Researcher: The target is a NUDIX domain-containing protein from Methanonatronarchaeia, possibly just one domain of it. The binder is an antibody Fv, facing a site of strands and loops.

Target: MAKYTIIVCYRDNEFLLVYNPERGWEFPGGKIKENETPQKAAQREFKEETAYRPRSLKIIEKDREKSIFKAELGERTKQKSEYPIAFFRKLPENLSFPQKEYKKIIEKTKQRSKQNP

Starting design: VH: DVQLQESGPSLVKPSQTLSLTCSVTGDSIASGRRSWIRKFPGNRLEYMGFVNFNGSTGYNPSLKSRISITRDTSKNQYYLDLNSVTTEDTATYYCANPSMKYWGQGTLVTVSA VL: DIVLTQSPATLSVTPGNSVSLSCRASQSVLNLLHWYQQKSHESPRLLIKYATTLNSGIPSRFSGSGSGTDFTLSINSVETEDFGMYFCQQLFGNIPTFGGGTKLEIK

Co-folded model of the target and the binder:
Amino acid sequence: MAKYTIIVCYRDNEFLLVYNPERGWEFPGGKIKENETPQKAAQREFKEETAYRPRSLKIIEKDREKSIFKAELGERTKQKSEYPIAFFRKLPENLSFPQKEYKKIIEKTKQRSKQNP
Amino acid sequence: DVQLQESGPSLVKPSQTLSLTCSVTGDSIASGRRSWIRKFPGNRLEYMGFVNFNGSTGYNPSLKSRISITRDTSKNQYYLDLNSVTTEDTATYYCANPSMKYWGQGTLVTVSA
Amino acid sequence: DIVLTQSPATLSVTPGNSVSLSCRASQSVLNLLHWYQQKSHESPRLLIKYATTLNSGIPSRFSGSGSGTDFTLSINSVETEDFGMYFCQQLFGNIPTFGGGTKLEIK
Repeated sequence: MAKYTIIVCYRDNEFLLVYNPERGWEFPGGKIKENETPQKAAQREFKEETAYRPRSLKIIEKDREKSIFKAELGERTKQKSEYPIAFFRKLPENLSFPQKEYKKIIEKTKQRSKQNP
Repeated sequence: DVQLQESGPSLVKPSQTLSLTCSVTGDSIASGRRSWIRKFPGNRLEYMGFVNFNGSTGYNPSLKSRISITRDTSKNQYYLDLNSVTTEDTATYYCANPSMKYWGQGTLVTVSA
Repeated sequence: DIVLTQSPATLSVTPGNSVSLSCRASQSVLNLLHWYQQKSHESPRLLIKYATTLNSGIPSRFSGSGSGTDFTLSINSVETEDFGMYFCQQLFGNIPTFGGGTKLEIK
């Protein structure tokens, strides 16, 4: 059972990152609550952190530690975002985790997107 | 109730290594970026560097290879080592939490022969 | 890396008057800019987060504005307790550098 979720959200050809004041730029996400599905956790965390709803949320990868979702940017909510956000075509420098991890995740979402249902 | 406390020598001779400890209470250092900052006598602040939650570090290029920031999560402490000090390293040294909302009280370190 | 230029270096003001302090970044830092106050013999105090958000417990006479490269800290009706140093800090780059500071002093 996955412990946390990660959401890779696109607006056109740019992906969304949040600025975590404790670490740096990272994909939106967080811990999955007790009695909460990974999908519900992804929707909740994305809305809380970015003030947007995800659209077309689908799972890309799941293992014992994490569930990774791909989404498109949905509607802006009226709530205040927990973190500063920005959209990037290329990864910024101040990343929370090693750059190679972001590149691997982004590449997986691009391969999956070519297999349109 | 987050508190940070700097400790270490108040006087260091030129060419020696300045070593300081930041002791943290009310928060775990395992989860975030931990910083060292200094204030020079002319009231200029310099961000020195950080140690990240995963042990990785980032250092101000002005300090080059003279700086080392390490941590001991079991003691909830992190450390500053600054090698080959000169009188220009005389400053008040602060540690700060990831959000930079909580700072230690600062410790004046004088580098003098 | 990212250089923050604060102006003026020193600002003399009579209590009761309002002031604005400038911070200019060498490249865009989005809204990732904080403002701090530091009085003599005290640790820095976080005033404004993310360019415009007033930190908890900070008087409402302080406000921040700007984004990208140009930022302003405003103090409406300066009080005697406000004198001291003011610093901006950017959080966009790998090293979150500080500006050179503005000294606010009594006229």

Which residues form the site?

Modeller: The strands contribute Y19, R23 to W25, A86 and F88, and the loops P21, E22, E82, P84 and P92 to P98. Target residues go unprefixed, while H: and L: mark the antibody's heavy and light chains, each numbered sequentially. All structures and outcomes here are computed rather than measured.

Researcher: What is your verdict on L:L32Y?

Modeller: Very unfavourable; predicted binding drops sharply. In CDR-L1, the leucine nestles against Y19, W25 and P84. With tyrosine, no reliable pose emerges, perhaps because the larger ring cannot fit among them.

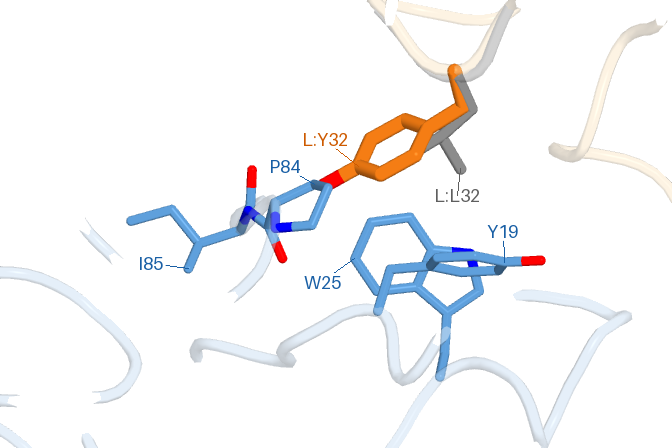
L:L32Y overlaid on the earlier pose, with the old side chain gray, the new one orange and target residues Y19, W25, P84 and I85 blue. Dashes in these pictures mark polar contacts in a single prediction; only those that persist from model to model count as bonds in the text.

Researcher: Suppose I claim L:G93D binds better than the best design so far. Do you agree?

Modeller: I disagree; it is predicted to bind far worse. This CDR-L3 glycine only grazes N94, yet the aspartate variant has no dependable pose. The loop may need glycine's flexibility, or the acid may repel nearby E93.

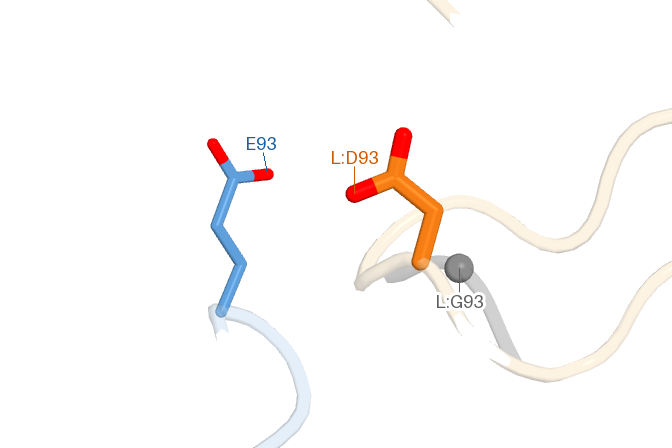
L:G93D beside target E93.

Researcher: What does H:F53A + L:L30T do to binding?

Modeller: It severely impairs predicted binding. H:F53 in CDR-H2 lies against R23 and F97, and L:L30 in CDR-L1 against W25. Both replacements remove nonpolar surface, which may explain why the pose becomes uncertain, though their effects cannot be separated.

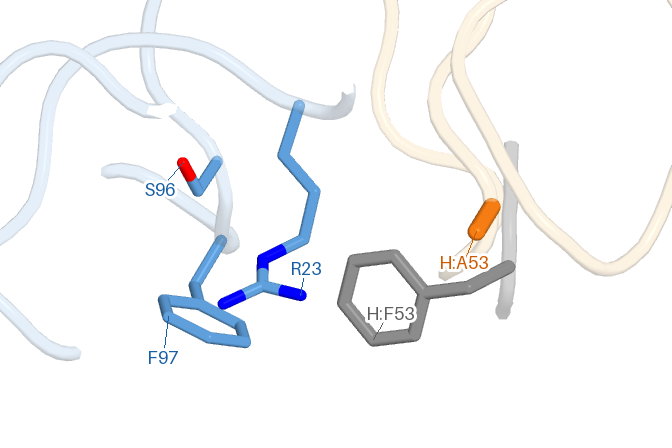
H:F53A with target R23, S96 and F97.

Researcher: How would you judge H:R33I + L:L91F?

Modeller: Very unfavourable; modelled binding falls steeply, with no trustworthy pose. H:R33 in CDR-H1 makes a backbone-to-backbone hydrogen bond with E22, rests on R23, and hydrogen-bonds to N94 and the R23 backbone. Isoleucine cannot supply arginine's side-chain bonds. L:L91 bonds to N94 through its backbone, which a bulkier ring might displace.

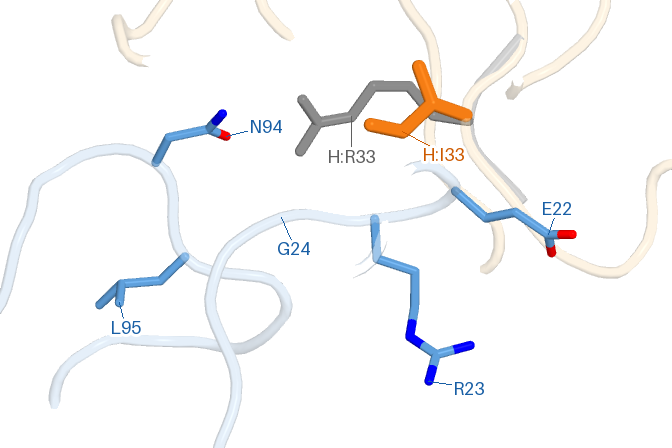
H:R33I overlaid on the earlier pose, with target E22, R23, G24, N94 and L95.

Researcher: Would you agree that H:R33Y + L:Y50N is a better binder?

Modeller: No, it is expected to bind far worse, and its placement is unresolved. Tyrosine lacks arginine's flexible reach and multiple hydrogen-bond donors. Asparagine removes the CDR-L2 ring that covers Y19 and P84. Either loss could be responsible.

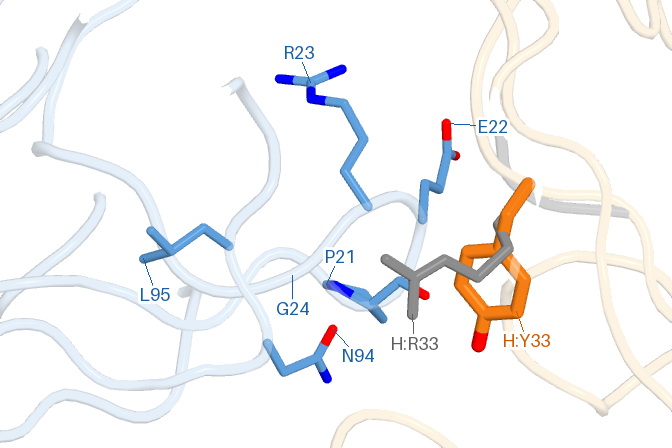
H:R33Y overlaid on the earlier pose, with target P21 to G24, N94 and L95.

Researcher: Explain the effect of H:P98D + L:F92Y.

Modeller: It impairs predicted binding. In CDR-H3, aspartate still lies against E22 as proline does, but brings two negative charges together. L:Y92 keeps phenylalanine's faint contacts with W25 and N94 and also brushes F88. Repulsion is the likelier cause, though neither change appears alone.

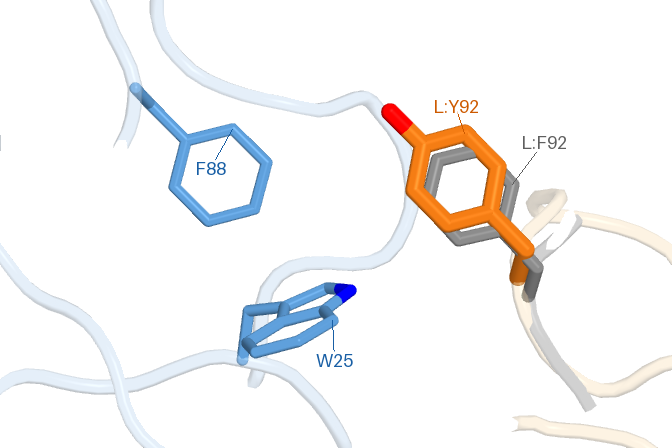
L:F92Y with target W25 and F88.

Researcher: Your verdict on L:Y50Q + L:L91K?

Modeller: Unfavourable; computed binding goes down. Glutamine keeps the contact with P84 but loses Y19. L:K91 retains its backbone bond to N94, adds another to Y19, and hydrogen-bonds to the P21 backbone. Those gains may not repay the lost aromatic packing and the cost of pulling lysine out of water.

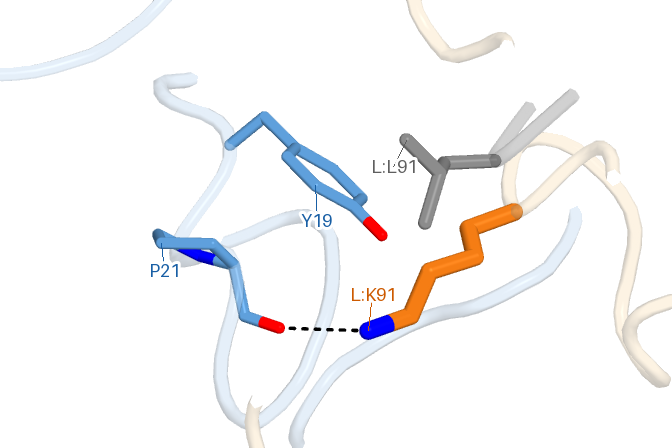
L:L91K with target Y19 and P21.

Researcher: Say H:R33A + L:N94S improves binding. Agree or disagree?

Modeller: Disagree; it is predicted to bind worse. Alanine preserves the backbone bond with E22 but gives up arginine's contacts with R23 and N94. In CDR-L3, serine touches E93 as asparagine does and adds a hydrogen bond to it, apparently too little compensation.

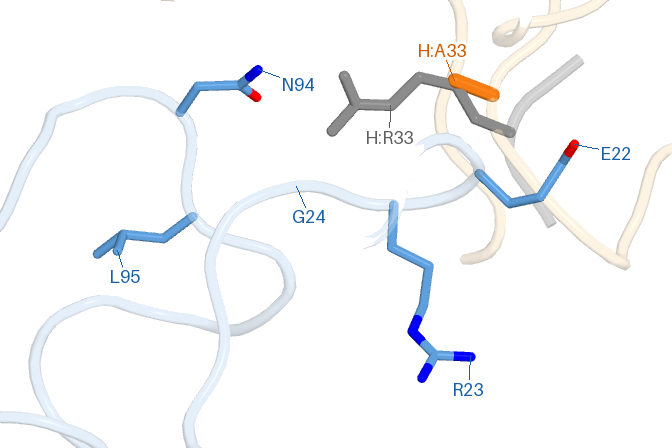
H:R33A with target E22, R23, G24, N94 and L95.

Researcher: What happens with H:S31M + H:G58A?

Modeller: Predicted binding is enhanced, and this becomes the best design so far, with both changes carried forward. Neither position, in CDR-H1 and CDR-H2 respectively, touches the target consistently before or after, so the contacts don't explain the gain.

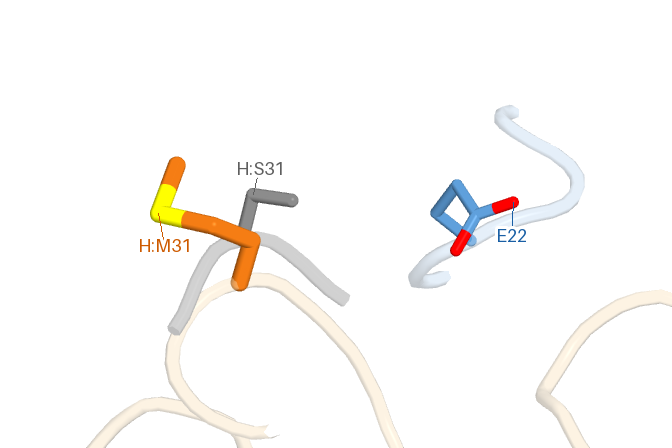
H:S31M near target E22.

Researcher: How do you rate H:F53K + L:L30Q?

Modeller: Very unfavourable; expected binding plunges and no convincing pose remains. Lysine replaces the ring against R23 and F97 with a positive charge that could repel R23. Glutamine puts a polar group where leucine meets W25. These positions probably prefer hydrophobic side chains, although again they change together.

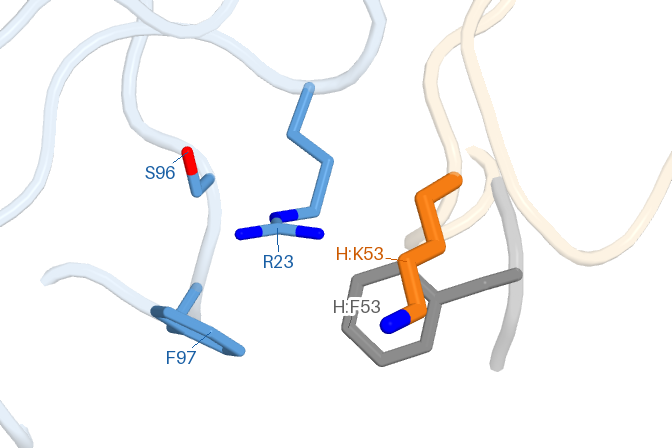
H:F53K with target R23, S96 and F97.

Researcher: Is it fair to claim that L:Y50E binds better?

Modeller: No, it is predicted to bind far worse. Like glutamine, glutamate holds P84 and loses Y19, and a new hydrogen bond from H:N52 to the S96 backbone does not rescue it. This change stands alone, so it shows more directly that the tyrosine matters, probably because its ring spans both residues.

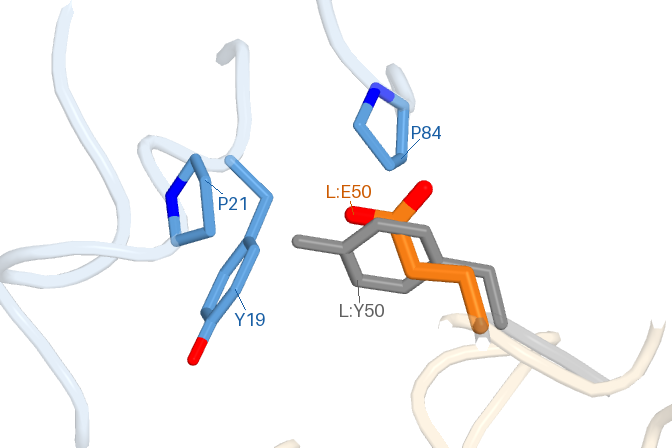
L:Y50E with target Y19, P21 and P84.

Researcher: What does H:N54L do?

Modeller: It strengthens modelled binding and is kept in the best design so far. This CDR-H2 asparagine has no lasting contact, whereas leucine lightly touches S96, F97 and P98. It plausibly extends the nonpolar patch beside H:F53.

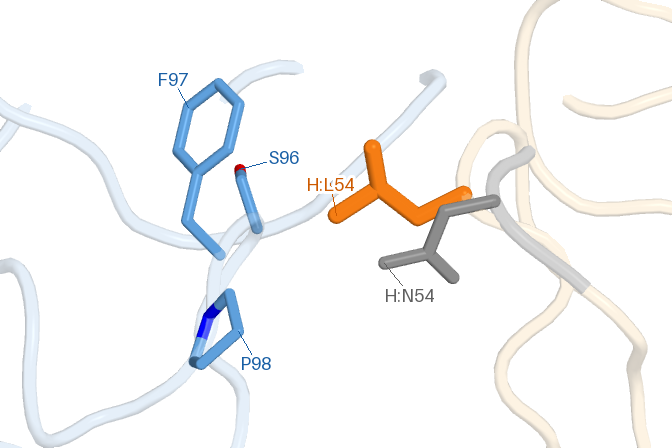
H:N54L with target S96, F97 and P98.

Researcher: What verdict does H:P98G + L:P96S get?

Modeller: Favourable; predicted binding goes up, and both changes join the best design so far. Glycine trades proline's packing on E22 for glancing contacts with P21 and E22. Position L:96 makes no stable contact with either side chain.

Around them, H:R34 gains a salt bridge with E22, and H:S99 a backbone-to-backbone hydrogen bond with P21. On the debit side, acidic H:D27 comes close to E22, and L:F92 no longer packs against W25. Removing the prolines may let the loops resettle, but neither change can take the credit alone.

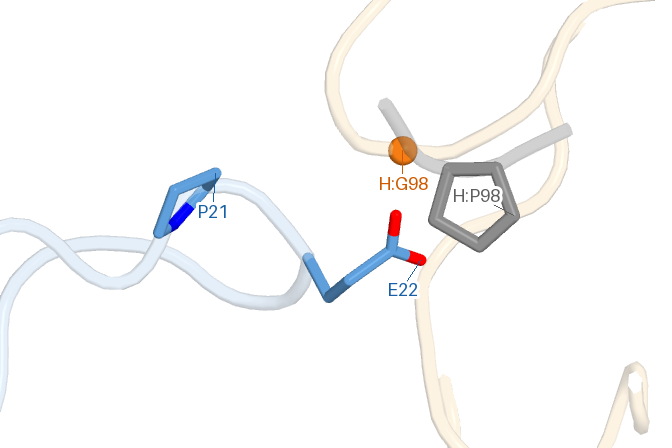
H:P98G with target P21 and E22.

Researcher: My claim is that H:M31S + L:A51G binds better. Do you agree?

Modeller: I disagree; predicted binding is about equal, and the changes are not kept. Methionine and serine both just skim E22 and R23, while L:51 in CDR-L2 has no regular contact either way. The methionine seems dispensable here, unless the two changes offset each other.

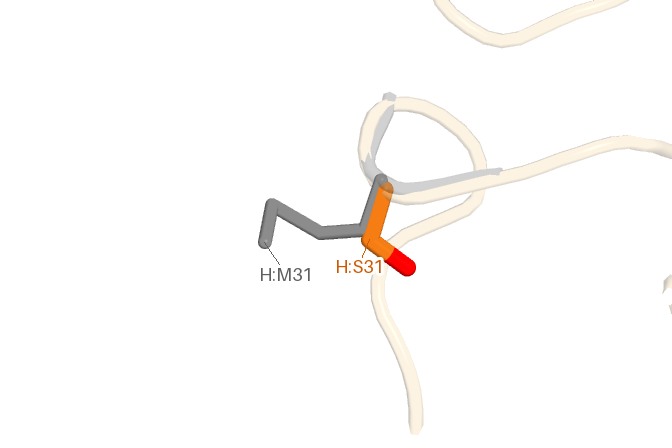
H:M31S, with no target residue close enough to be drawn.

Researcher: Explain what H:R33Y + H:G98A does.

Modeller: It greatly weakens predicted binding, leaving no credible pose. In the best design so far, H:R33 also packs against E22 and bonds to the L95 backbone, and tyrosine is unlikely to reproduce that network. Alanine could also crowd P21 and E22, which glycine only brushes.

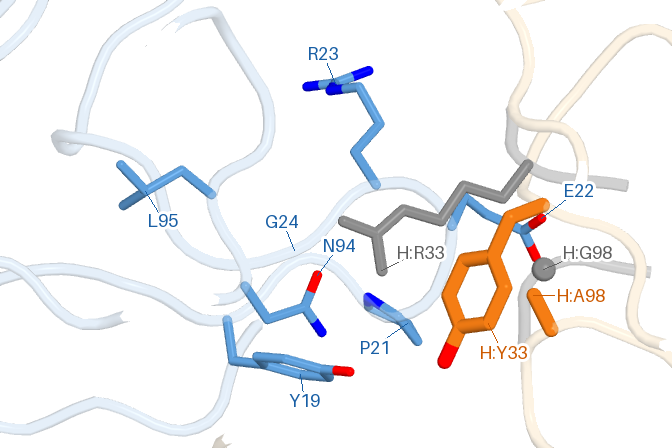
H:R33Y + H:G98A with target Y19, P21 to G24, N94 and L95.

Researcher: Which design comes out best overall?

Modeller: The one carrying H:S31M + H:N54L + H:G58A + H:P98G + L:P96S. It is predicted to bind far better than the start, with a confidently modelled interface.

Final design: VH: DVQLQESGPSLVKPSQTLSLTCSVTGDSIAMGRRSWIRKFPGNRLEYMGFVNFLGSTAYNPSLKSRISITRDTSKNQYYLDLNSVTTEDTATYYCANGSMKYWGQGTLVTVSA VL: DIVLTQSPATLSVTPGNSVSLSCRASQSVLNLLHWYQQKSHESPRLLIKYATTLNSGIPSRFSGSGSGTDFTLSINSVETEDFGMYFCQQLFGNISTFGGGTKLEIK

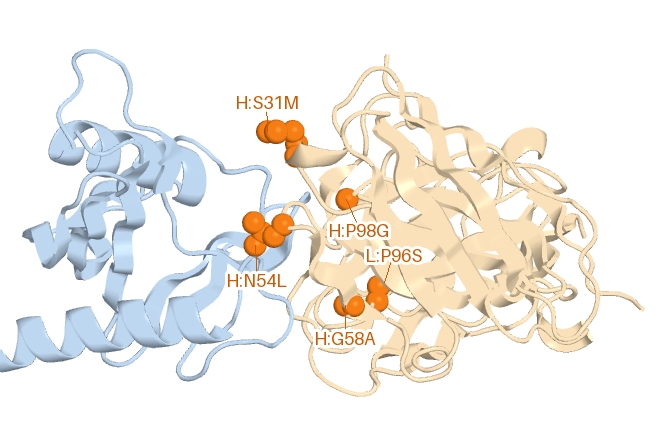
The final complex, with the target pale blue, the binder pale orange and side chains that differ from the start as orange spheres.

Researcher: What does this target want from a binder?

Modeller: The predictions favour a polar centre flanked by hydrophobic packing. Arginine at H:33 links E22, R23, N94 and L95. Every variant replacing it fares worse, though always alongside another change. E22 also takes a salt bridge from H:R34 and hydrogen bonds from H:N97 and the H:S99 backbone, an arrangement seen with glycine at H:98 and serine at L:96.

On one flank, the predictions favour leucines at L:30 and L:32 and tyrosine at L:50, together covering Y19, W25, P84 and F88. On the other, they favour phenylalanine at H:53 against R23, S96 and F97, with leucine beside it at H:54. The L:91 backbone holds N94, and L:N94 rests on E93.

They argue against a bulky ring at L:32, acids at L:50, L:93 and probably H:98, and trading the hydrophobic contacts for small or polar side chains, even when a hydrogen bond appears elsewhere.